# Nanobody substitutions against SKIP4

The target was the *Arabidopsis thaliana* F-box/kelch-repeat protein SKIP4.

Target sequence: MACIVEDPQRAGQSNETQIALISGVPDDISKSCLARVPREYHMAMKCVSRRWRDFVCSDEMCDYRNEFNLAESWIYALCRDISGGVFLHMLNPFSSRRSWKRINDYPYIPMREGMGFAVLGKRLFVLGGCGWLEDATDEIYCYDAAMNTWFDVVPPLSTKRCYFACETLDGKIIAIGGLGLNPNAKRTWDIYDPLTRTCKSCSDVNIVPEMEDSFVMDGRIYIRGGVGGSSTAVYSASSGIWERMDDDMASGWRGPAVVVAGDLYVLDQTFGAKLTMWCKDTRMWIHIGKLSQLVMKQPCRLVSIGNSIFVIGKDCSTVVIDVENVRKNKMNGVMVCSSIPKTWDDDIDVISCKSVAI

Starting nanobody, numbered sequentially: QVQLQESGGGLVQPGGSLRLSCAASGFTFSNHEMSWVRQAPGEGREWVSAISGSGGSTAYADSVKGRFTIARDNVKNTLYLLMDSLKSDDTAVYYCAKLTLKFTYMYMFDIWGQGTQVTVSS

Predicted structure:
């Protein structure tokens, strides 16, 4: 693991000369106990001592929780208000009172469109975009979900981009295509590694200028772009090459997509809001159920946690769809829904949603 | 009460030198790693240099290595940036900042100065 900068209050000390986490308890046992505390209490744990704050915010704790299947996924929505301000909302889906909370008091993110939004470990990245009558930018903003704050300085992309596909794959953020002053952005992609501050640009004729949607499945990034979403392409991380998307799969991709345990779901918005699933075995789309448009305003964003699909619309109004029975039994038409109230803020547009497991 | 105040900026010719100073107050200066961060017009913030609380360790961005020297005086609670061989690309507002966290090349700061303008032009 790359060296992590210690707390500023530790001038002149090594990490090896620290006071015990819990008096009378070996540190490895103490860490095991602390790592098992539910995420909703981590904010309180950070107030106990400086050592507790450092551990709770550490990669070590995050890695431990992932290794022992203790990680809890919370949802983060990148939002824009009526003034054009860009900010995050956060949802703990496991709370007894599920409500969206606005993340405030962070560095100003300029009013921009066409930004990328990606997750790497416990960190959320907002990349690129363009302002009103402005060219695309290469700027990156990074939010640390364990520290609950933004980094002040983040190295930029190598290519200025807006309206591009942006996904995390194999520990790297991949920014694909888009628009910008550099004509090469249209048919290029950047592989951004925040650990090494490296950003490699590549090109391929299969990349289209404007991206509409993307998802990651089975080590591949699937992209829909072009005029009206008419073009599709697949990037394979293992080979570093572009592949052709299955035509039958592409034909049903007519709305936002999400992957649940390796299975692709699409909220088909052609004539209503129909949830469909791609069946690899038969190469067919299976109709799961229909959402009432009276319940959910379009456009919507999708994110999954476990067997649940979160459909997030205007003002963060949310419908939660349980697809466990579909996955386990391949049963059509069985769809369990619940709802989460909209945020207290009115006129909030949701740009993108991701989950962060800690 | 907690403050950082930069000074020493100005207009200089390419190849010239400047010395920036940052006066710290309201916290125990010697306990904290300090950085210089710069921002050119229309650009994002760029980390420039850092120095440990004791002054025993320093780090520099590749763009300034060999040209800039960071130093601190823990008696006077003052941070310095000695800038030599200045280029037009060094034109920016320079901020003094108290480090909270560094992760690889990403930085968090909790206290910032007001900034001092450095302009390098012929």
């Amino acid at each position: 693991m790359a060296c992590i900068v210690e707390d500023p209050q530790r001038a002149g000390q090594s990490n090896e000369t620290q006071i015990a986490l819990i008096s009378g308890v070996p540190d490895d046992i103490s860490k095991s106990c602390l790592a098992r505390v539910p995420r909703e209490y981590h904010m309180a744990m950070k107030c106990v001592s400086r050592r507790w704050r450092d551990f709770v915010c550490s990669d070590e704790m995050c890695d431990y929780r992932n290794e022992f299947n203790l990680a809890e996924s919370w949802i983060y929505a990148l939002c824009r208000d009526i003034s054009g301000g860009v900010f995050l909302h956060m949802l703990n889906p496991f709370s007894s009172r599920r409500s969206w909370k606005r993340i405030n008091d962070y560095p100003y993110i300029p009013m921009r469109e066409g930004m990328g939004f990606a997750v790497l470990g416990k960190r959320l990245f907002v990349l690129g975009g363009c302002g009103w009558l402005e060219d695309a930018t290469d700027e990156i903003y990074c939010y640390d979900a364990a520290m609950n704050t933004w980094f002040d300085v983040v190295p930029p992309l190598s290519t200025k981009r807006c309206y591009f596909a942006c996904e995390t794959l194999d520990g790297k953020i991949i920014a694909i295509g888009g628009l910008g002053l550099n004509p090469n952005a249209k048919r290029t992609w950047d592989i951004y590694d925040p650990l090494t501050r490296t950003c490699k640009s590549c090109s391929d004729v299969n990349i289209v200028p404007e991206m509409e949607d993307s998802f990651v499945m089975d080590g591949r990034i699937y992209i829909r772009g072009g005029v009206g979403g008419s073009s599709t392409a697949v990037y394979s991380a293992s080979s570093g090459i572009w592949e052709r998307m299955d035509d039958d799969m592409a034909s049903g991709w007519r709305g936002p997509a999400v992957v649940v345990a390796g299975d692709l779901y699409v909220l088909d918005q052609t004539f209503g809001a129909k949830l469909t699933m791609w069946c690899k075995d038969t190469r067919m789309w299976i109709h799961i159920g229909k959402l009432s448009q009276l319940v959910m305003k379009q456009p919507c964003r999708l994110v999954s946690i476990g067997n649940s699909i979160f459909v997030i619309g205007k003002d963060c109004s949310t419908v939660v769809i349980d697809v466990e029975n579909v996955r386990k039994n391949k049963m059509n038409g069985v769809m369990v829904c619940s709802s989460i109230p909209k945020t207290w803020d009115d006129d909030i547009d949701v740009i993108s949603c991701k989950s962060v497991a800690i | 009460q907690v403050q950082l105040q930069e000074s020493g900026g100005g207009l200089v010719q390419p190849g010239g030198s400047l010395r920036l100073s940052c006066a710290a107050s309201g916290f125990t200066f010697s306990n904290h790693e300090m950085s210089w961060v710069r921002q050119a017009p229309g650009e994002g913030r760029e980390w420039v240099s850092a120095i440990s609380g004791s002054g025993g360790s320093t780090a520099y961005a590749d763009s300034v290595k060999g040209r800039f020297t960071i130093a601190r005086d823990n008696v006077k609670n003052t941070l310095y940036l000695l800038m030599d061989s200045l280029k037009s690309d060094d034109t920016a507002v320079y901020y003094c900042a108290k480090l909270t966290l560094k992760f690889t090349y990403m930085y968090m700061f909790d206290i910032w100065g007001q900034g001092t303008q450095v302009t390098v032009s012929s």

All structures and binding effects here are computed predictions, not experimental findings.

## Round 1: lysine 98 to glutamine, tyrosine 107 to methionine

Both substitutions lay in the binder's third binding loop, CDR3. Lys98 had no stable target contact, while Tyr107 rested against SKIP4's Val153 and formed backbone-to-backbone hydrogen bonds with it and Asp152.

When we introduced the pair, we saw looser predicted binding, so the starting sequence remained the working design. The variant could not be placed reliably on the target, leaving neither substitution individually to blame.

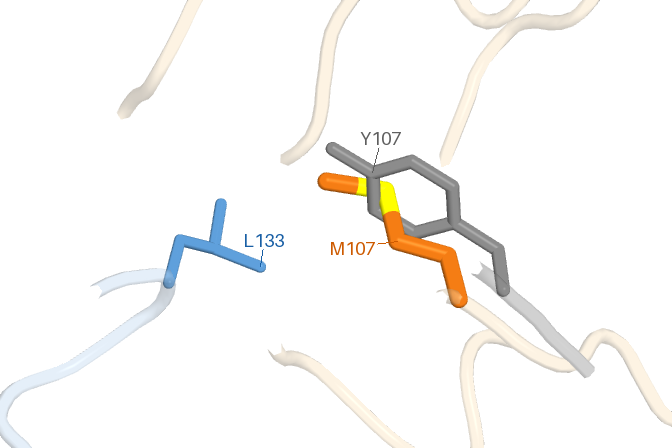
Tyrosine 107 to methionine near SKIP4's Leu133, with the old binder overlaid on the new pose (old side chain gray, new orange, target residues blue). Each close-up shows one of several predicted models, with close polar atoms joined by dashes; the text goes by what most predictions agree on, which may be fewer bonds.

## Round 2: lysine 102 to arginine, phenylalanine 109 to tyrosine

In CDR3, Lys102 made no lasting target contact, and the backbone of Phe109 hydrogen-bonded to SKIP4's Asp152.

Against the working design, the pair was predicted to lose on binding and was dropped. No dependable pose emerged to explain why. Both substitutions were conservative, but preserving charge or aromatic character does not guarantee the same fit.

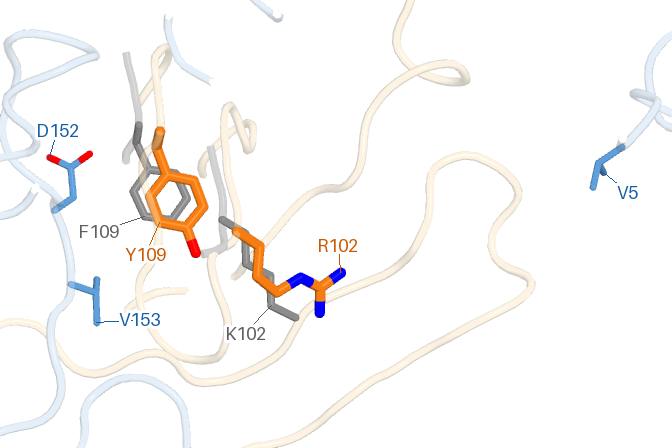
Lysine 102 to arginine and phenylalanine 109 to tyrosine, with SKIP4's Val5, Asp152 and Val153.

## Round 3: serine 30 to phenylalanine, lysine 98 to glutamate

Neither Ser30 in CDR1 nor Lys98 in CDR3 consistently touched the target.

These substitutions made the nanobody a looser binder in the prediction, and neither was kept. The pose was uncertain. Reversing a charge at the base of CDR3 may have disturbed the loop, although the new aromatic ring could also have been responsible.

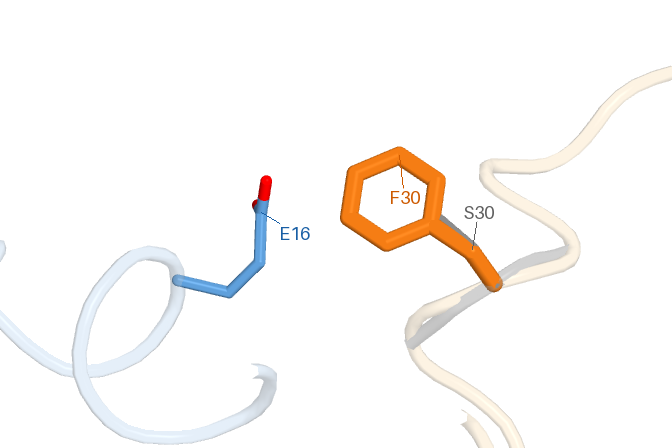
Serine 30 to phenylalanine near SKIP4's Glu16, with the old binder overlaid on the new pose.

## Round 4: alanine 59 to tyrosine, lysine 98 to arginine

Ala59 in CDR2, like Lys98, had no regular partner on the target.

With this pair, the modelled binder appeared to bind more tightly, and it became the working design. The pose shifted, yet neither new residue gained a stable contact, so any benefit was probably indirect. Arginine preserved the positive charge that glutamine and glutamate had removed, but position 98 was never changed alone.

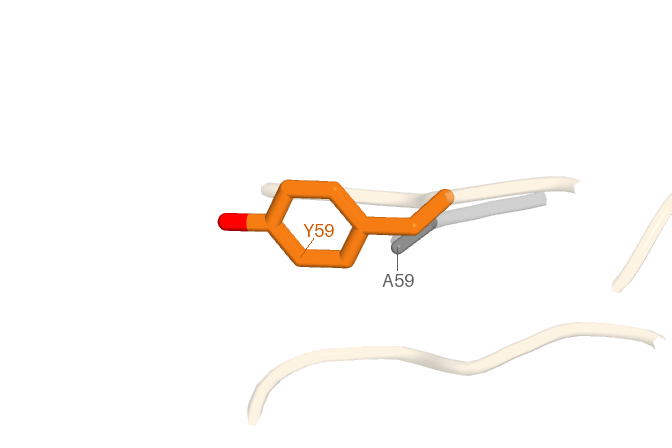
Alanine 59 to tyrosine, with no target residue close enough to draw.

## Round 5: leucine 101 to glutamine

Leu101 in CDR3 lay against SKIP4's Phe151.

Glutamine was predicted to leave complex formation about unaffected and was not adopted. In a shifted pose, it leaned on the target's Met147 instead. The binder gained contacts with SKIP4's Pro194 and Leu195, lost packing against Trp150 and Asp152, and brought its own Glu43 near the target's similarly charged Asp138. These changes may have roughly cancelled.

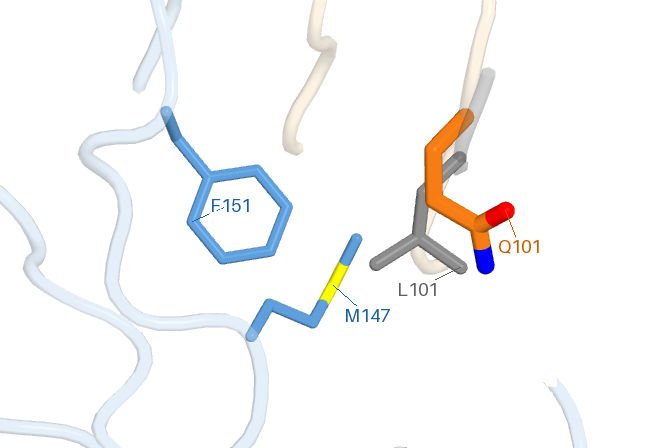
Leucine 101 to glutamine, with SKIP4's Met147 and Phe151.

## Round 6: tyrosine 59 to alanine, methionine 106 to isoleucine

The binder's Tyr59 had no persistent target contact, whereas Met106 in CDR3 nestled among SKIP4's Phe125, Cys142, Phe151 and Val154.

The double substitution severely compromised predicted affinity and was discarded. There was no trustworthy pose to inspect. Isoleucine, which branches near the backbone, may fit that hydrophobic cluster less well than flexible methionine, but losing Tyr59 could also have contributed.

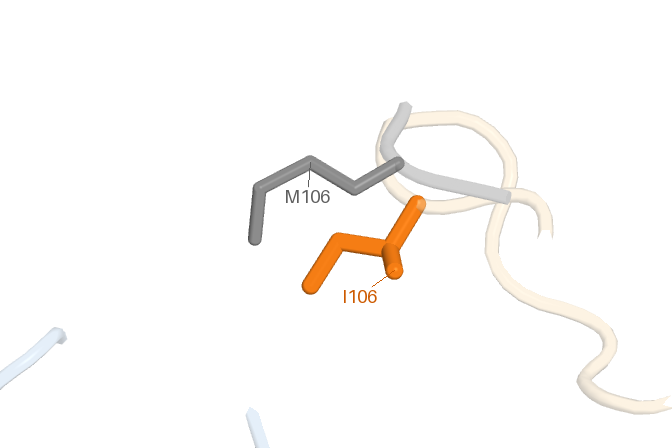
Methionine 106 to isoleucine, with the old binder overlaid on the new pose and no target residue close enough to draw.

## Round 7: phenylalanine 103 to arginine

Phe103 in CDR3 pressed against SKIP4's Arg123, Phe151 and Leu195.

When we introduced arginine, we saw much looser predicted binding, so phenylalanine stayed. The new contacts could not be established. Plausibly, the substitution both removed hydrophobic packing and put a positive charge beside the target's Arg123.

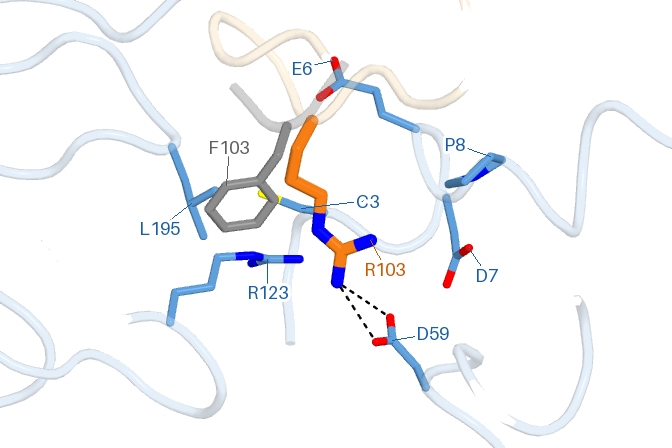
Phenylalanine 103 to arginine, with SKIP4 residues including Asp59, Arg123 and Leu195.

## Round 8: phenylalanine 109 to arginine

In the working design, CDR3's Phe109 met SKIP4's Asp152 through both packing and a backbone hydrogen bond.

Against that design, arginine was predicted to lose heavily on binding and was rejected. No reliable pose was found. Although arginine can pair with aspartate, the ring may have been needed to hold the loop's backbone in position.

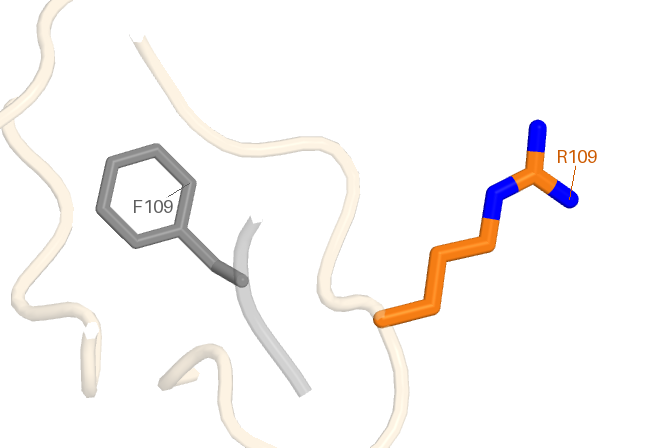
Phenylalanine 109 to arginine, with the old binder overlaid on the new pose and no target residue close enough to draw.

## Round 9: leucine 101 to phenylalanine

The binder's Leu101 still rested on SKIP4's Phe151.

Phenylalanine made the nanobody a tighter binder in the prediction and entered the working design. The pose shifted, and the ring reached both Met147 and Phe151 of the target. Leucine and glutamine had each touched only one of these, so bridging them probably explained the gain.

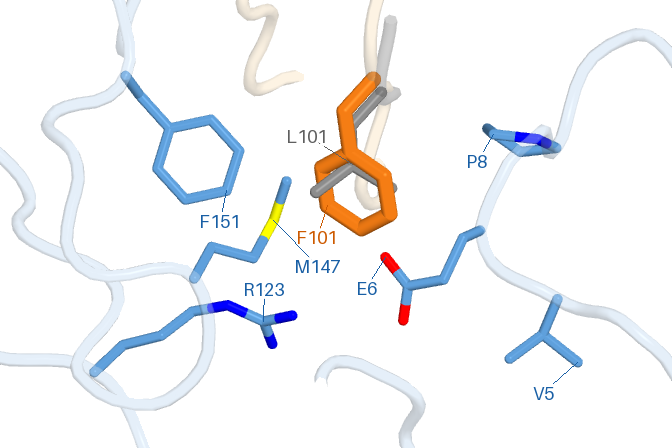
Leucine 101 to phenylalanine, with SKIP4 residues including Arg123, Met147 and Phe151.

## Round 10: threonine 100 to tyrosine

Thr100 in CDR3 had no consistent contact with SKIP4.

With tyrosine, the modelled binder appeared to bind far less tightly, so threonine was retained. The variant's placement was unresolved. A bulky ring may have distorted the loop that presents the neighbouring contact residues.

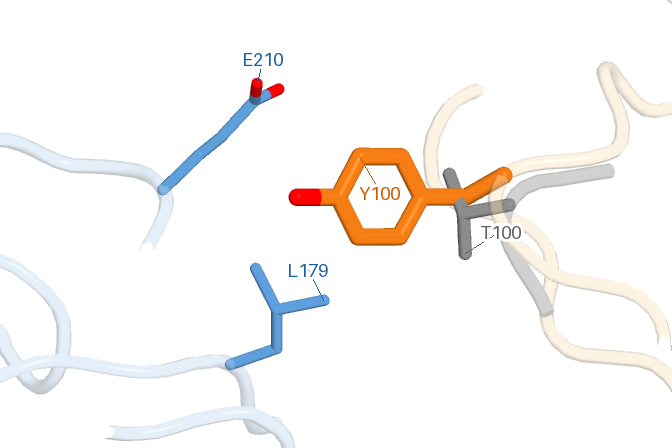
Threonine 100 to tyrosine near SKIP4's Leu179 and Glu210, with the old binder overlaid on the new pose.

## Round 11: threonine 104 to isoleucine

Thr104 in CDR3 hydrogen-bonded to the backbone of SKIP4's Pro194 and sat against both that residue and Leu195.

Isoleucine was predicted to disfavor complex formation and was not kept. It still touched Leu195 but lost both interactions with Pro194. New contacts with the target's Arg10, including a salt bridge from the binder's Glu33, apparently did not compensate. Extra bulk without a hydroxyl probably suited this spot poorly.

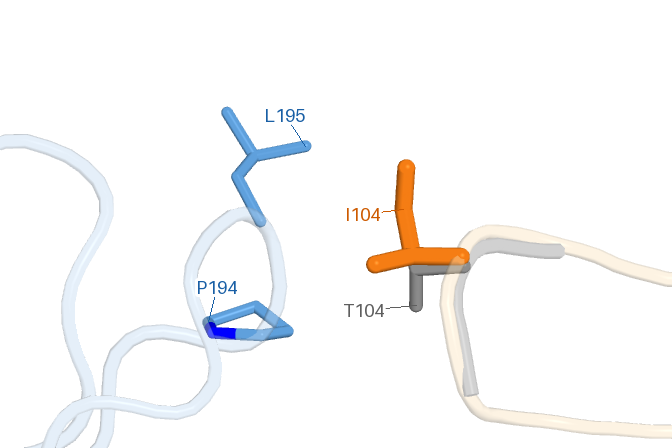
Threonine 104 to isoleucine, with SKIP4's Pro194 and Leu195.

## Round 12: threonine 104 to glycine

This substitution removed the binder side chain that lay against SKIP4's Pro194 and Leu195.

It boosted predicted affinity and joined the working design. Gly104 only grazed those residues, but its neighbours engaged them: Tyr105 gained a backbone-to-backbone hydrogen bond with Pro194 and packing against Leu195, while Met106 reached Pro194. Glycine's small size and flexibility probably let the loop settle closer than branched threonine or isoleucine allowed.

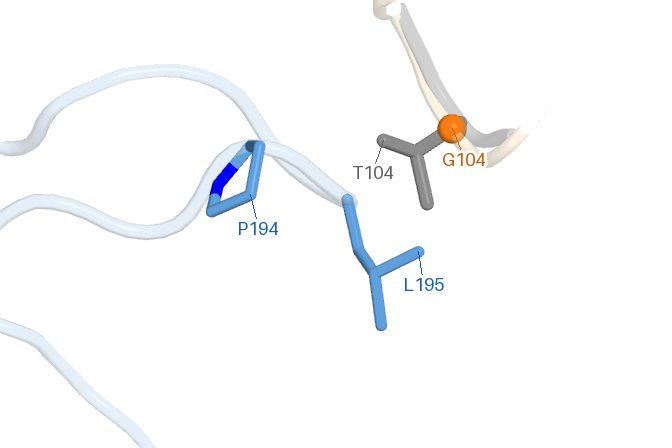
Threonine 104 to glycine, with SKIP4's Pro194 and Leu195.

## Round 13: leucine 99 to tryptophan, threonine 100 to phenylalanine

Neither of these CDR3 residues had a stable target contact.

When we introduced both aromatics, we saw much looser predicted binding, and the working design stood. Trp99 lay along SKIP4's Gln9, Arg10 and Ala11, while Phe100 only brushed the target. Other contacts formed too, but the binder's Val37 and Arg45 lost their packing against SKIP4's Val153, as did Tyr105 against Leu195. The binder's Glu43 also approached the target's negatively charged Glu139. As in round 10, bulk may have displaced useful interactions.

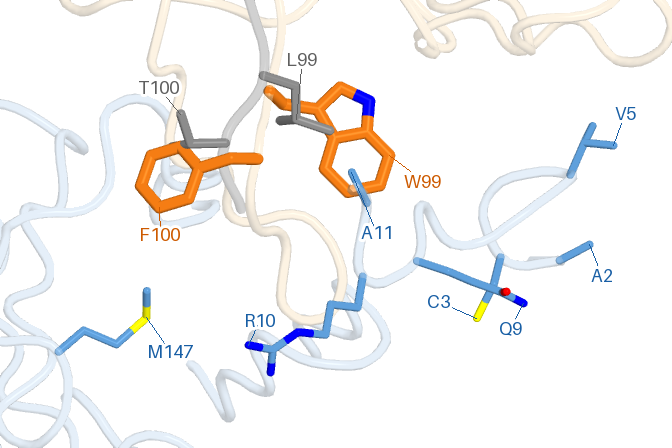
Leucine 99 to tryptophan and threonine 100 to phenylalanine, with SKIP4 residues including Gln9, Arg10, Ala11 and Met147.

## Round 14: tyrosine 107 to arginine

Tyr107 in CDR3 paired its backbone with SKIP4's Asp152 and Val153 and leaned against the latter.

Against the working design, arginine was predicted to lose badly on binding and was set aside. No credible pose remained. The ring may have supported the backbone pairing, which would also fit the result with methionine in round 1.

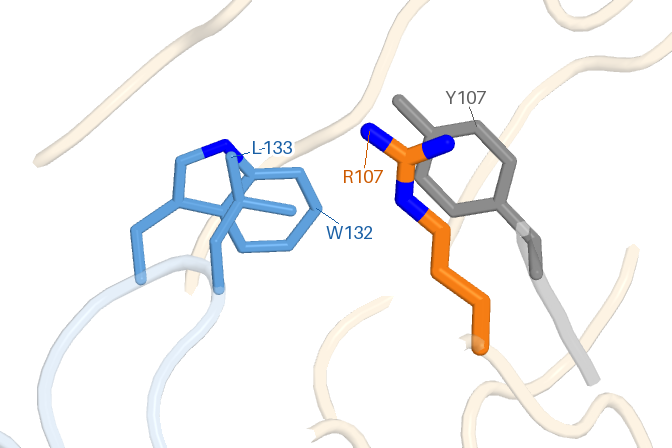
Tyrosine 107 to arginine near SKIP4's Trp132 and Leu133, with the old binder overlaid on the new pose.

## The resulting design and what SKIP4 wants

The best design came from round 12 and carried alanine 59 to tyrosine, lysine 98 to arginine, leucine 101 to phenylalanine and threonine 104 to glycine. Its predicted binding was far better than that of the start, with moderate confidence in the modelled interface.

Final sequence: QVQLQESGGGLVQPGGSLRLSCAASGFTFSNHEMSWVRQAPGEGREWVSAISGSGGSTYYADSVKGRFTIARDNVKNTLYLLMDSLKSDDTAVYYCARLTFKFGYMYMFDIWGQGTQVTVSS

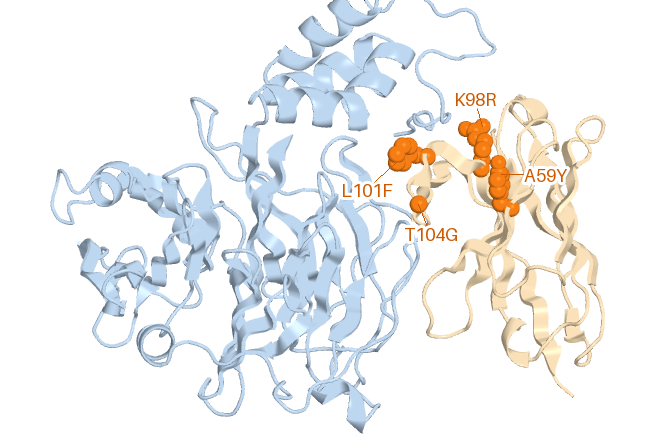
The whole final complex, with SKIP4 pale blue, the binder pale orange and side chains that differ from the start as orange spheres.

The predictions favor a hydrophobic CDR3 gathered around SKIP4's Phe151, with aromatic rings at binder positions 101 and 103 and methionine at 106. They also favor glycine at 104, and tyrosine at 107 and phenylalanine at 109, where the backbone bonds to the target's Asp152–Val153 stretch. The binder's Tyr59 and Arg98 are supported only as a pair. Its Tyr105, Met108 and framework residues also carry the interface, notably through the salt bridge from Arg45 to SKIP4's Asp152, but were never varied.

The predictions disfavor arginine at binder positions 103, 107 and 109, isoleucine at 104 and a bulky aromatic at 100.